The target is a RimI-like enzyme from Micromonosporaceae, annotated as an acetylase of ribosomal protein S18. The binder is a helical miniprotein of 77 residues.

Target sequence: MQVIEYAESAHAVGVSAVLGSLGWEQRYIDGQLGAVARLAFSSDGCVYVATMDGHVVGYVAAVLARWNMLGQIHGLAVDPGARRGGVARALVTAAEERLRSYGARGVHVDTPVDNLLGRGFYEAIGFTQDYIMSRYYADDLDGVTYVRFY

Starting binder: REPRDRERFRRFARERGLEDRLERVFRGLAEVLGVPSAEEISDAAVAAAFRSDPEAAHVVYRNLGQASADRFFERVR

Backbone model:
């Protein structure tokens, strides 16, 4: 398994396939690919992919917020068939290393409160639950933030 | 029009001892939303950014704390 910088011409189709394997509708996949492209070009952003035998099995996109110097994991997804191989952890490590080089004080990530799998992952790799954002995703769905300070 | 909206929020913050934190909120929102000055931020702009710009939400939450931030957003939603 390798973690390398995202290159749109080489990796966009693979990232799209990973999101599709997670059940994302195409319009949300298209929106996320647009955001990924913008972050890959941004001097405050970074995007990495994980590959196995030349195939994209996951990605991470992150950005530094200058107002408080905290990074944000904008997106993180791993193909279900590549789960349990440390792929998500390796992707987060790469994003955090780049964010630290930008001067980040830490990194945070938001997820729906009912995303138990994602929450368990962040806790397992050392993130701490921070605050709840009431009705952030929908009138009946709160968001929760996880954070790691450096 | 905007000063009147700000006085409502300043009174809210004053009653809770959060006035310095609220000033940081509006400065941070100005930066995140890309407006020249914190005094130009409207309630509608804050409400729109909450749904479409997670950093605006985090400006509020990190400066006011969870309970006060929830109440702040209830006033604009």
């Amino acid at each position: 398994m390798q973690v390398i910088e995202y290159a749109e011409s080489a990796h966009a189709v693979g990232v799209s396939a990973v999101l599709g394997s997670l059940g994302w509708e195409q319009r949300y996949i298209d929106g996320q690919l647009g955001a990924v492209a913008r972050l890959a070009f941004s001097s405050d952003g970074c995007v990495y992919v994980a590959t196995m035998d030349g195939h994209v099995v996951g990605y991470v996109a992150a950005v530094l917020a200058r107002w408080n110097m905290l990074g944000q994991i904008h997106g993180l997804a791993v193909d279900p068939g590549a789960r349990r191989g440390g792929v998500a952890r390796a992707l987060v490590t790469a994003a955090e290393e780049r964010l630290r080089s930008y001067g980040a004080r830490g990194v945070h990530v938001d997820t729906p409160v009912d995303n138990l799998l994602g929450r368990g992952f962040y806790e397992a790799i050392g993130f701490t639950q921070d605050y709840i954002m009431s009705r952030y995703y929908a009138d009946d769905l709160d968001g929760v933030t996880y954070v790691r300070f450096y | 029009r905007e000063p009147r909206d700000r006085e409502r929020f300043r009174r809210f913050a004053r009653e809770r001892g959060l006035e310095d934190r609220l000033e940081r909120v509006f400065r941070g929102l100005a930066e995140v939303l890309g407006v020249p000055s914190a005094e130009e931020i409207s309630d509608a702009a804050v409400a729109a950014a909450f749904r479409s710009d997670p950093e605006a939400a985090h400006v509020v939450y990190r400066n006011l704390g969870q309970a006060s931030a929830d109440r702040f957003f209830e006033r604009v939603r």

The site spans several strands and neighboring loops. The target's strands supply His108, Asp110, Asp130, Tyr131, Ile132 and Met133, while its loops offer Arg66 and Trp67 in one stretch and Ser134, Arg135 and Tyr136 in another. The starting binder meets this surface mainly with helices 4 and 5.

Every structure and outcome here is computed, with no measured affinity behind it. Each mutant is built on the running best and compared with it, and swaps always refer to binder residues.

## Mutant 1: positions 59, 62 and 66

Q: What happens with Val59→Met, Arg62→Trp and Gln66→Ile?

A: The mutant ranks far worse and cannot be placed reliably on the target. In the starting design, Val59 rests on the target's Trp67, Arg62 forms a salt bridge with Asp130, and Gln66 hydrogen-bonds to the backbone of Ile132. The new side chains cannot reproduce those polar links, a plausible cause, though no single swap can be blamed.

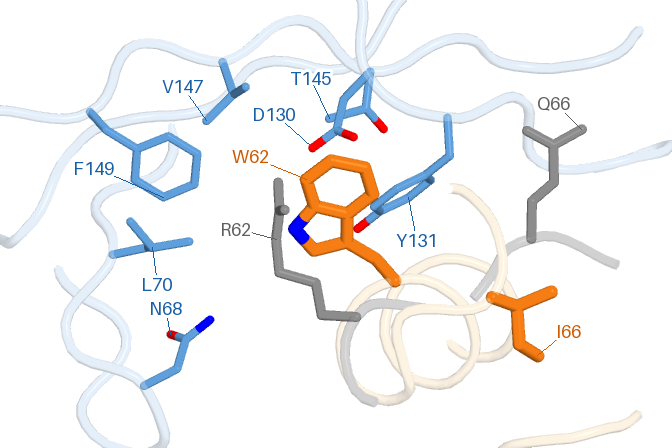
Arg62→Trp and Gln66→Ile laid onto the earlier pose near the target's Asp130 and Tyr131, with old side chains gray, new ones orange and target residues blue. Throughout, dashed lines are the polar contacts of just the one model drawn; the description keeps to bonds found in a majority of the models.

## Mutant 2: position 28

Q: How does Gly28→Gln fare in helix 2?

A: It ranks better and becomes the running best. Glycine has no lasting contact with the target, whereas glutamine reaches Trp67. The binder's Arg51 also settles against the target's Tyr136. Extra cover for the tryptophan ring may help, as may glutamine's greater liking for helices.

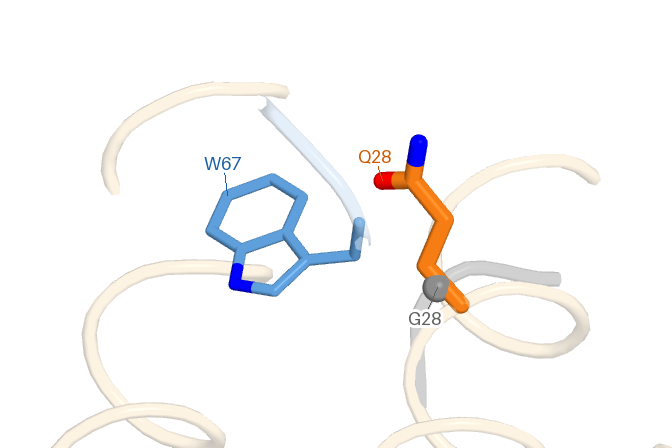
Gly28→Gln beside the target's Trp67.

## Mutant 3: position 32

Q: What does Val32→Ile do, also in helix 2?

A: The ranking hardly moves, so valine stays. Either side chain lies against the target's Trp67. Elsewhere, the binder's Pro54 replaces Phe50 and Arg51 against the target's Tyr136, with no net benefit.

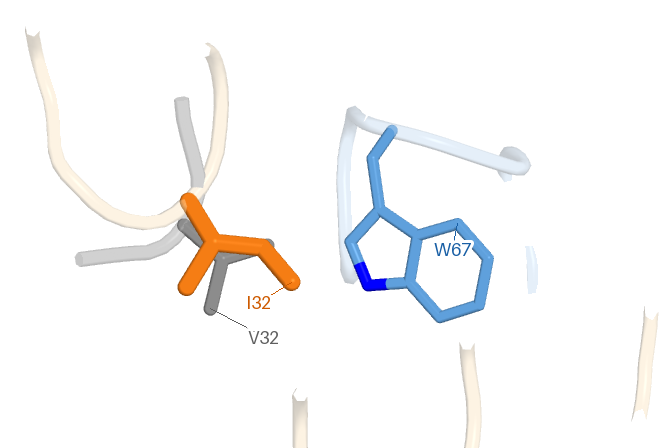
Val32→Ile next to the target's Trp67.

## Mutant 4: positions 55, 63 and 77

Q: What comes of Glu55→Asp, Asn63→Ile and Arg77→Ser?

A: This combination ranks far worse, with no dependable binding pose. Before the swaps, Glu55 hydrogen-bonds to the target's Trp67, Asn63 only grazes that residue, and Arg77 bonds to the Ser134 backbone. The shorter aspartate and serine may fall short of their partners, but the effects cannot be separated.

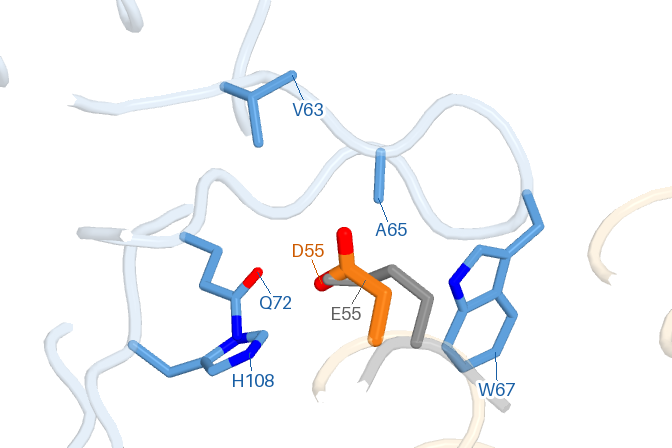
Glu55→Asp overlaid on the earlier pose, near the target's Ala65 and Trp67.

## Mutant 5: positions 31, 73 and 74

Q: Where do Glu31→Ile, Phe73→Leu and Glu74→Asp leave the design?

A: It ranks better, and all three swaps carry forward. Ile31 takes over glutamate's contact with the target's Trp67, offering the ring a nonpolar neighbor. In helix 5, Asp74 forms a salt bridge with the target's Arg135 that Glu74 does not, while position 73 stays off the interface. The binder's Pro54 again displaces Phe50 and Arg51 at Tyr136. Credit belongs to the set as a whole.

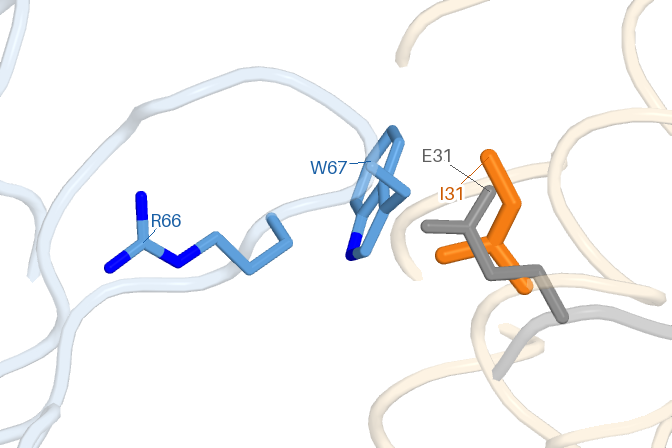
Glu31→Ile with the target's Arg66 and Trp67.

## Mutant 6: positions 54, 58 and 62

Q: How does helix 4 take Pro54→Trp, His58→Met and Arg62→Val?

A: The result ranks far worse, and its placement is uncertain. In the running best, Pro54 touches the target's Tyr136, while His58 sits against His108 and Met133 and hydrogen-bonds to Asp110 and Tyr131. Methionine cannot match those bonds, and valine cannot replace Arg62's salt bridge. Either loss, or the bulk of Trp54, could be responsible.

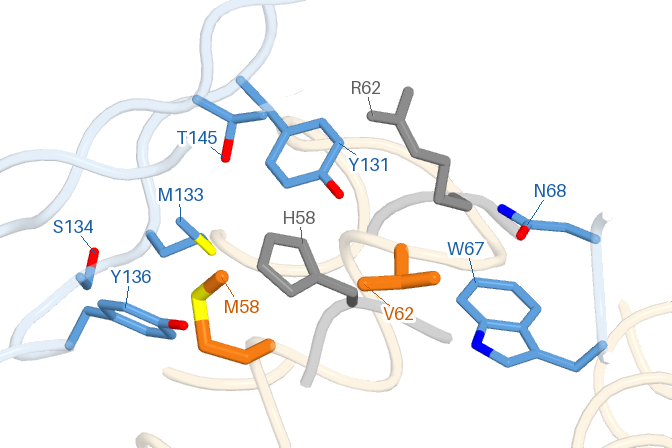
Arg62→Val and His58→Met on the earlier pose, with the target's Trp67, Tyr131 and Met133.

## Mutant 7: position 26

Q: What follows from Phe26→Leu in helix 2?

A: The mutant ranks far worse and has no trustworthy pose. Phe26 makes no consistent contact with the target, so the interface does not explain this. Its ring may support the binder's own fold.

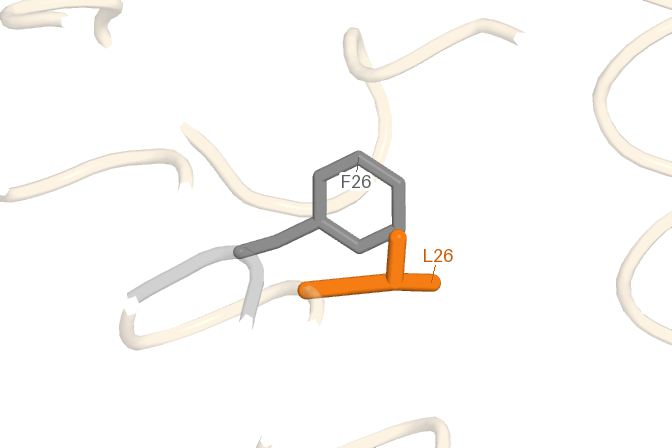
Phe26→Leu, with no target residue close enough to draw.

## Mutant 8: positions 55, 62 and 70

Q: What about Glu55→Gln, Arg62→Gly and Asp70→Asn?

A: Together they rank far worse, leaving the pose unresolved. Glu55's bond to the target's Trp67 and Asp70's light touch on Ile132 and Ser134 now fall to similarly sized amides. Glycine is the most drastic change, removing Arg62's links to Trp67, Asp130 and Tyr131. That makes it the likeliest suspect, although it is not tested alone.

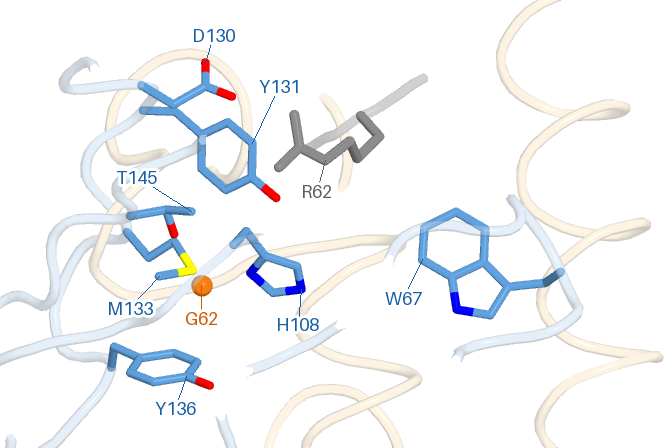
Arg62→Gly mapped onto the earlier pose, near the target's Trp67, Asp130 and Tyr131.

## Mutant 9: position 28

Q: What if Gln28→Gly restores the starting residue?

A: The two designs rank about level, and Gln28 is kept. Glycine only brushes the target's Trp67, while the binder's Arg62 picks up contact with Leu70. Glutamine's earlier advantage seems to depend on its surroundings, perhaps mattering less with Ile31 beside the same ring.

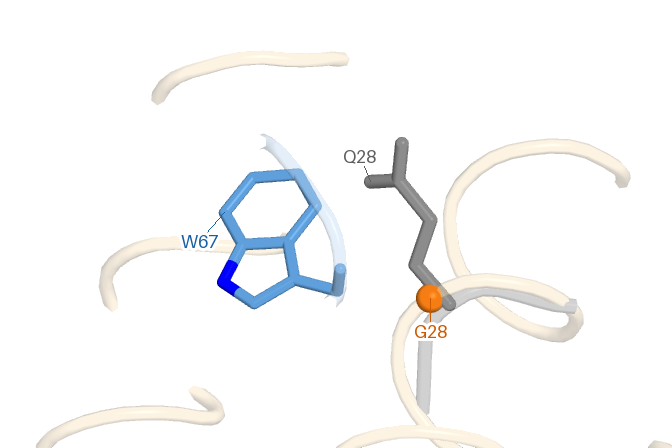
Gln28→Gly near the target's Trp67.

## Mutant 10: positions 32, 62 and 66

Q: How do Val32→Met, Arg62→Ile and Gln66→Leu perform?

A: They rank far worse, and no convincing complex emerges. Methionine lengthens a side chain that already reaches the target's Trp67. The other swaps put hydrocarbon where Arg62 pairs with Asp130 and Gln66 bonds to the Ile132 backbone, probably leaving those target groups unsatisfied.

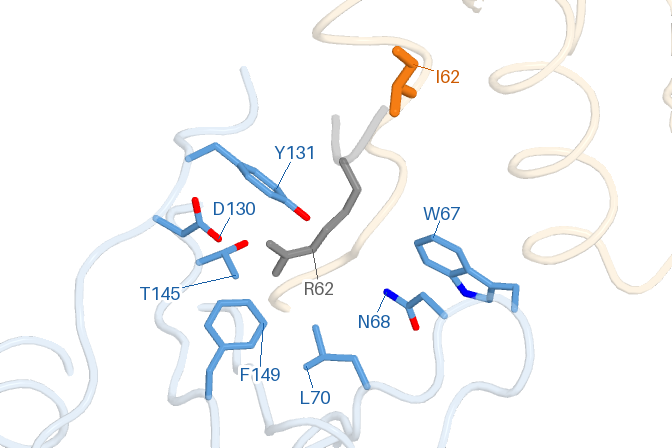
Arg62→Ile superimposed on the earlier pose, among the target's Trp67, Asp130 and Tyr131.

## Mutant 11: positions 64, 70 and 71

Q: What is the effect of Leu64→Phe, Asp70→Asn and Arg71→Glu?

A: This mutant is predicted to bind better and takes over as the running best. Where Asp70 scarcely meets the target, Asn70 hydrogen-bonds to the backbones of Ile132 and Ser134. An amide can both donate and accept hydrogen bonds, which suits exposed backbone. The binder's Arg77 also regains its bond to Ser134. Positions 64 and 71 make no stable target contact before or after, so Asn70 is the visible explanation, though its partners may contribute indirectly.

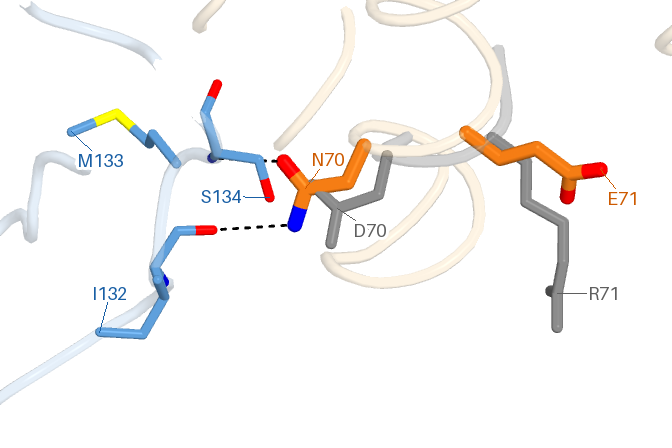
Asp70→Asn and Arg71→Glu alongside the target's Ile132, Met133 and Ser134.

## Mutant 12: positions 28, 61 and 66

Q: Where does a mutant with Gln28→Tyr, Tyr61→Phe and Gln66→Leu land?

A: It ranks far worse, without a credible pose. Tyr28 adds bulk beside the target's Trp67. Phe61 keeps the ring that Tyr61 lays against Tyr131 and Met133 but lacks its hydroxyl, and Leu66 cannot bond to the Ile132 backbone. Here the design suffers even with Arg62 intact, though the responsible swap is unknown.

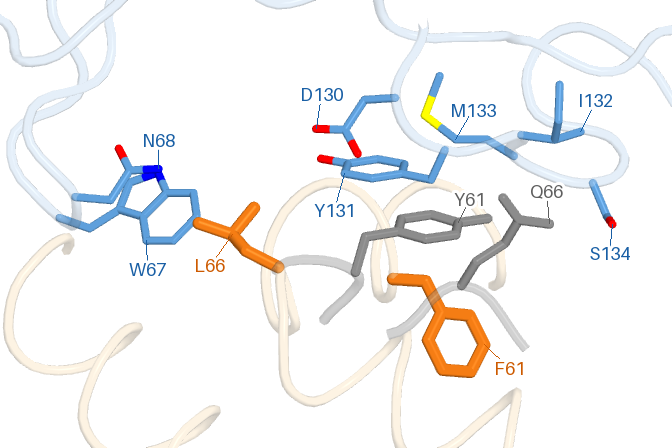
Gln66→Leu and Tyr61→Phe placed on the earlier pose, by the target's Tyr131, Ile132 and Met133.

## Mutant 13: position 62

Q: What does Arg62→His do on its own?

A: Predicted binding is far worse. Histidine preserves the packing against the target's Trp67 and Tyr131, and even the hydrogen bond to Tyr131. The salt bridge to Asp130 disappears, as does the binder's Pro54 contact with Tyr136. Shorter and mostly neutral, histidine appears unable to supply the charge this spot favors.

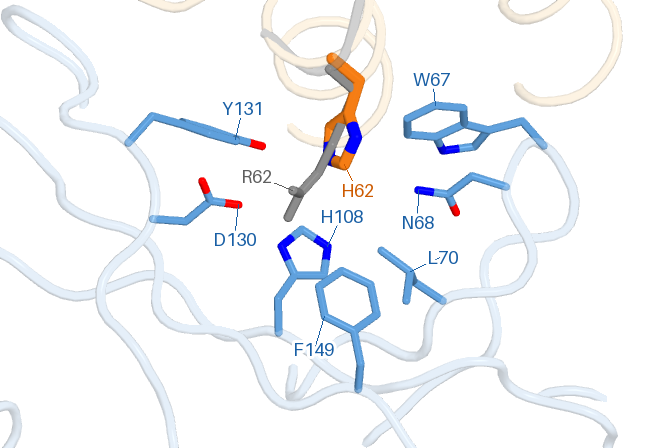
Arg62→His amid the target's Trp67, Asp130 and Tyr131.

## Mutant 14: positions 58, 59 and 66

Q: What results from His58→Ile, Val59→Trp and Gln66→Trp?

A: The design ranks far worse and cannot be positioned with confidence. Isoleucine cannot make His58's hydrogen bonds to the target's Asp110 and Tyr131. Large rings also replace Val59 against Trp67 and Gln66 against Tyr131 and Ile132. Crowding and lost bonds are both reasonable explanations.

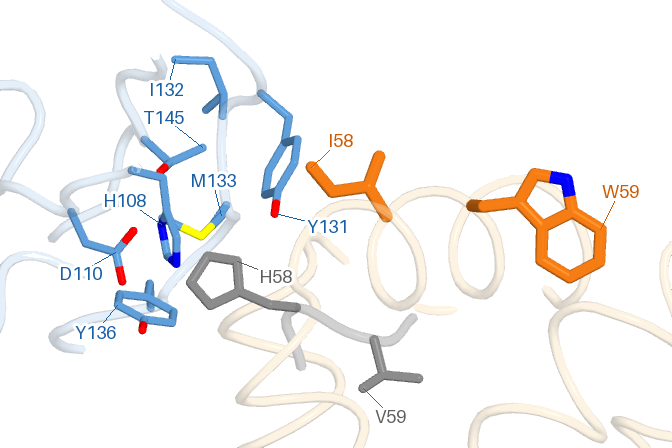
His58→Ile and Val59→Trp set onto the earlier pose, near the target's His108, Asp110 and Tyr131.

## Mutant 15: position 57

Q: How does Ala57→Lys play out in helix 4?

A: It ranks better, and Lys57 joins the running best. Alanine has no regular target contact, but lysine reaches Tyr136. Its long, positively tipped chain suits an aromatic ring, which probably accounts for the gain. Meanwhile, the binder's Arg77 trades its bond to Ser134 for contact with Arg135.

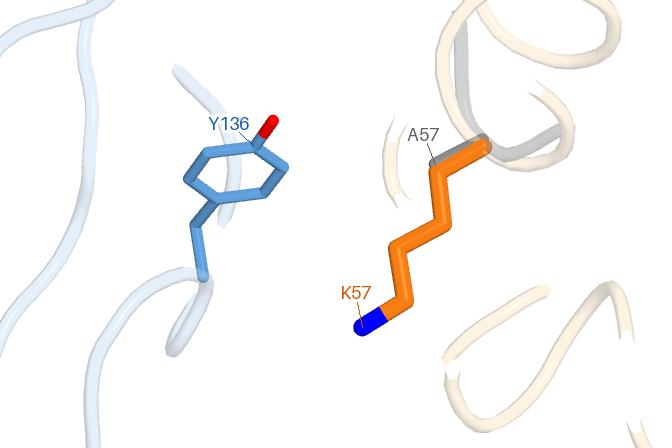
Ala57→Lys beside the target's Tyr136.

## Mutant 16: position 62

Q: And Arg62→Ile, with nothing else changed?

A: The mutant ranks far worse, with no reliable pose. Short, branched isoleucine can replace neither the salt bridge to the target's Asp130 nor the hydrogen bond to Tyr131. This swap alone may therefore have been enough to sink mutant 10.

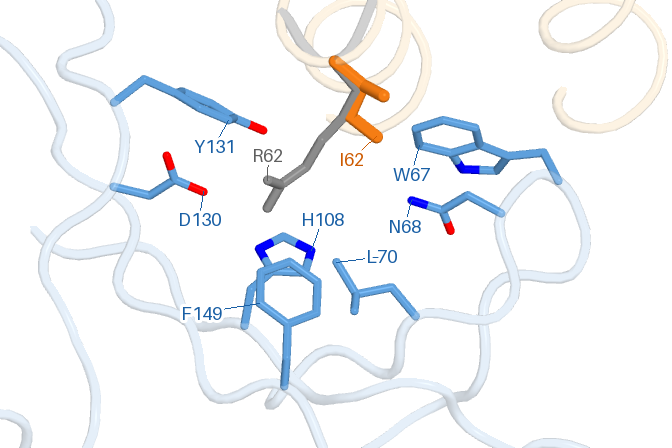
Arg62→Ile laid over the earlier pose, with the target's Trp67, Asp130 and Tyr131.

## Mutant 17: position 62

Q: How does an aromatic ring fare, with Arg62→Phe?

A: It is predicted to bind far worse. Phenylalanine nestles against the target's Trp67, Leu70 and Tyr131, but arginine's polar links to Asp130 and Tyr131 are gone. The binder's His58 also loses a hydrogen bond to Tyr136. Nonpolar packing apparently cannot make up the difference.

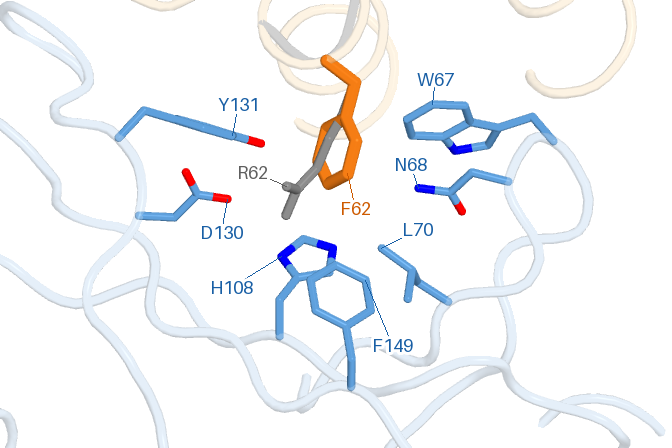
Arg62→Phe among the target's Trp67, Leu70, Asp130 and Tyr131.

## Mutant 18: position 31

Q: What happens with Ile31→Thr in helix 2?

A: The ranking is essentially unchanged, and isoleucine remains. Both branched side chains touch the target's Arg66 and Trp67, suggesting that this position does not require a strongly hydrophobic residue.

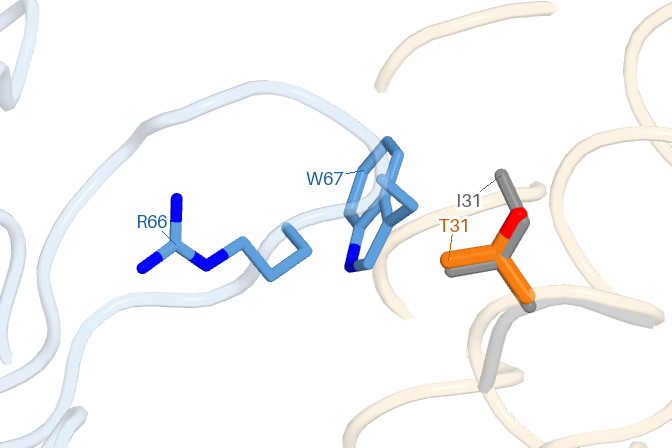
Ile31→Thr next to the target's Arg66 and Trp67.

## Mutant 19: position 62

Q: What does reversing a charge with Arg62→Glu do?

A: It ranks far worse. Glutamate still touches the target's Trp67 and hydrogen-bonds to Tyr131, but it places a negative charge near Asp130, likely turning attraction into repulsion. The binder's Pro54 and His58 also lose their links to Tyr136, and Arg77's renewed bond to Ser134 does not compensate.

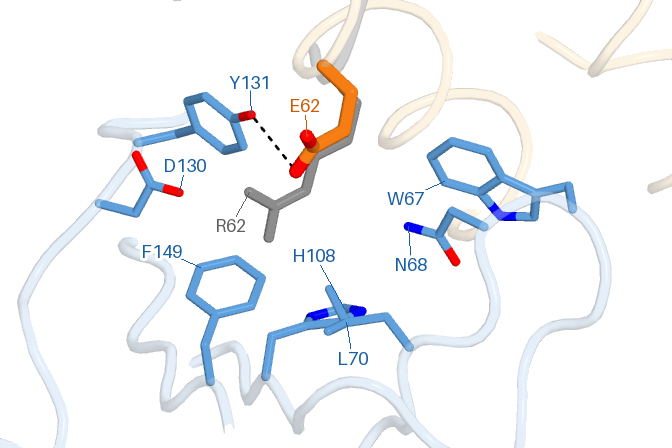
Arg62→Glu near the target's Trp67, Asp130 and Tyr131.

## What this target wants

The overall best is mutant 15, which ranks far better than the start and has a confidently predicted interface. It carries Gly28→Gln, Glu31→Ile, Ala57→Lys, Leu64→Phe, Asp70→Asn, Arg71→Glu, Phe73→Leu and Glu74→Asp.

Final binder: REPRDRERFRRFARERGLEDRLERVFRQLAIVLGVPSAEEISDAAVAAAFRSDPEAKHVVYRNFGQASANEFLDRVR

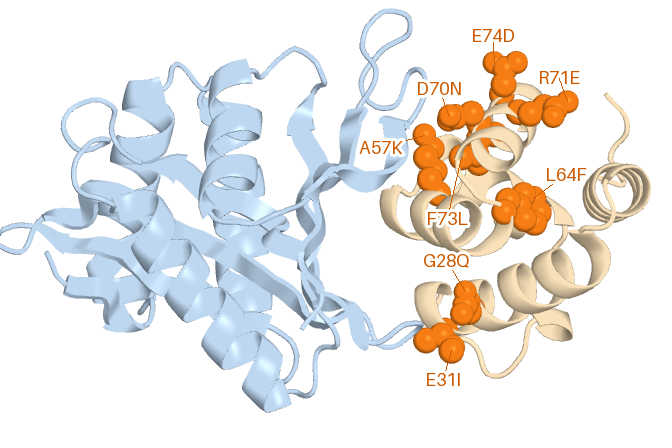
The whole final complex, with the target pale blue, the binder pale orange and side chains that differ from the start as orange spheres.

Above all, the predictions favor arginine at binder position 62, lying against the target's Trp67 and Tyr131 while pairing with Asp130. Every replacement tried ranks far worse, even those that keep much of the packing.

Around it, they favor keeping the binder's His58 bonded to the target's Asp110 and Tyr131, Tyr61 against Tyr131 and Met133, Glu55 bonded to Trp67, and Gln66 bonded to the Ile132 backbone. These positions change only in combinations, so their individual importance is less certain.

Toward the edges, the favored designs offer Lys57 and Pro54 to the target's Tyr136, the amide of Asn70 to the Ile132 and Ser134 backbone, and acidic Asp74 to Arg135. Modest side chains at binder positions 28, 31, 32 and 59 surround the target's Trp67, with some latitude at the first three.

The predictions argue against trading central polar side chains for nonpolar ones, placing a negative charge beside the target's Asp130, or shrinking the binder's Phe26, which seems to matter despite lying away from the interface.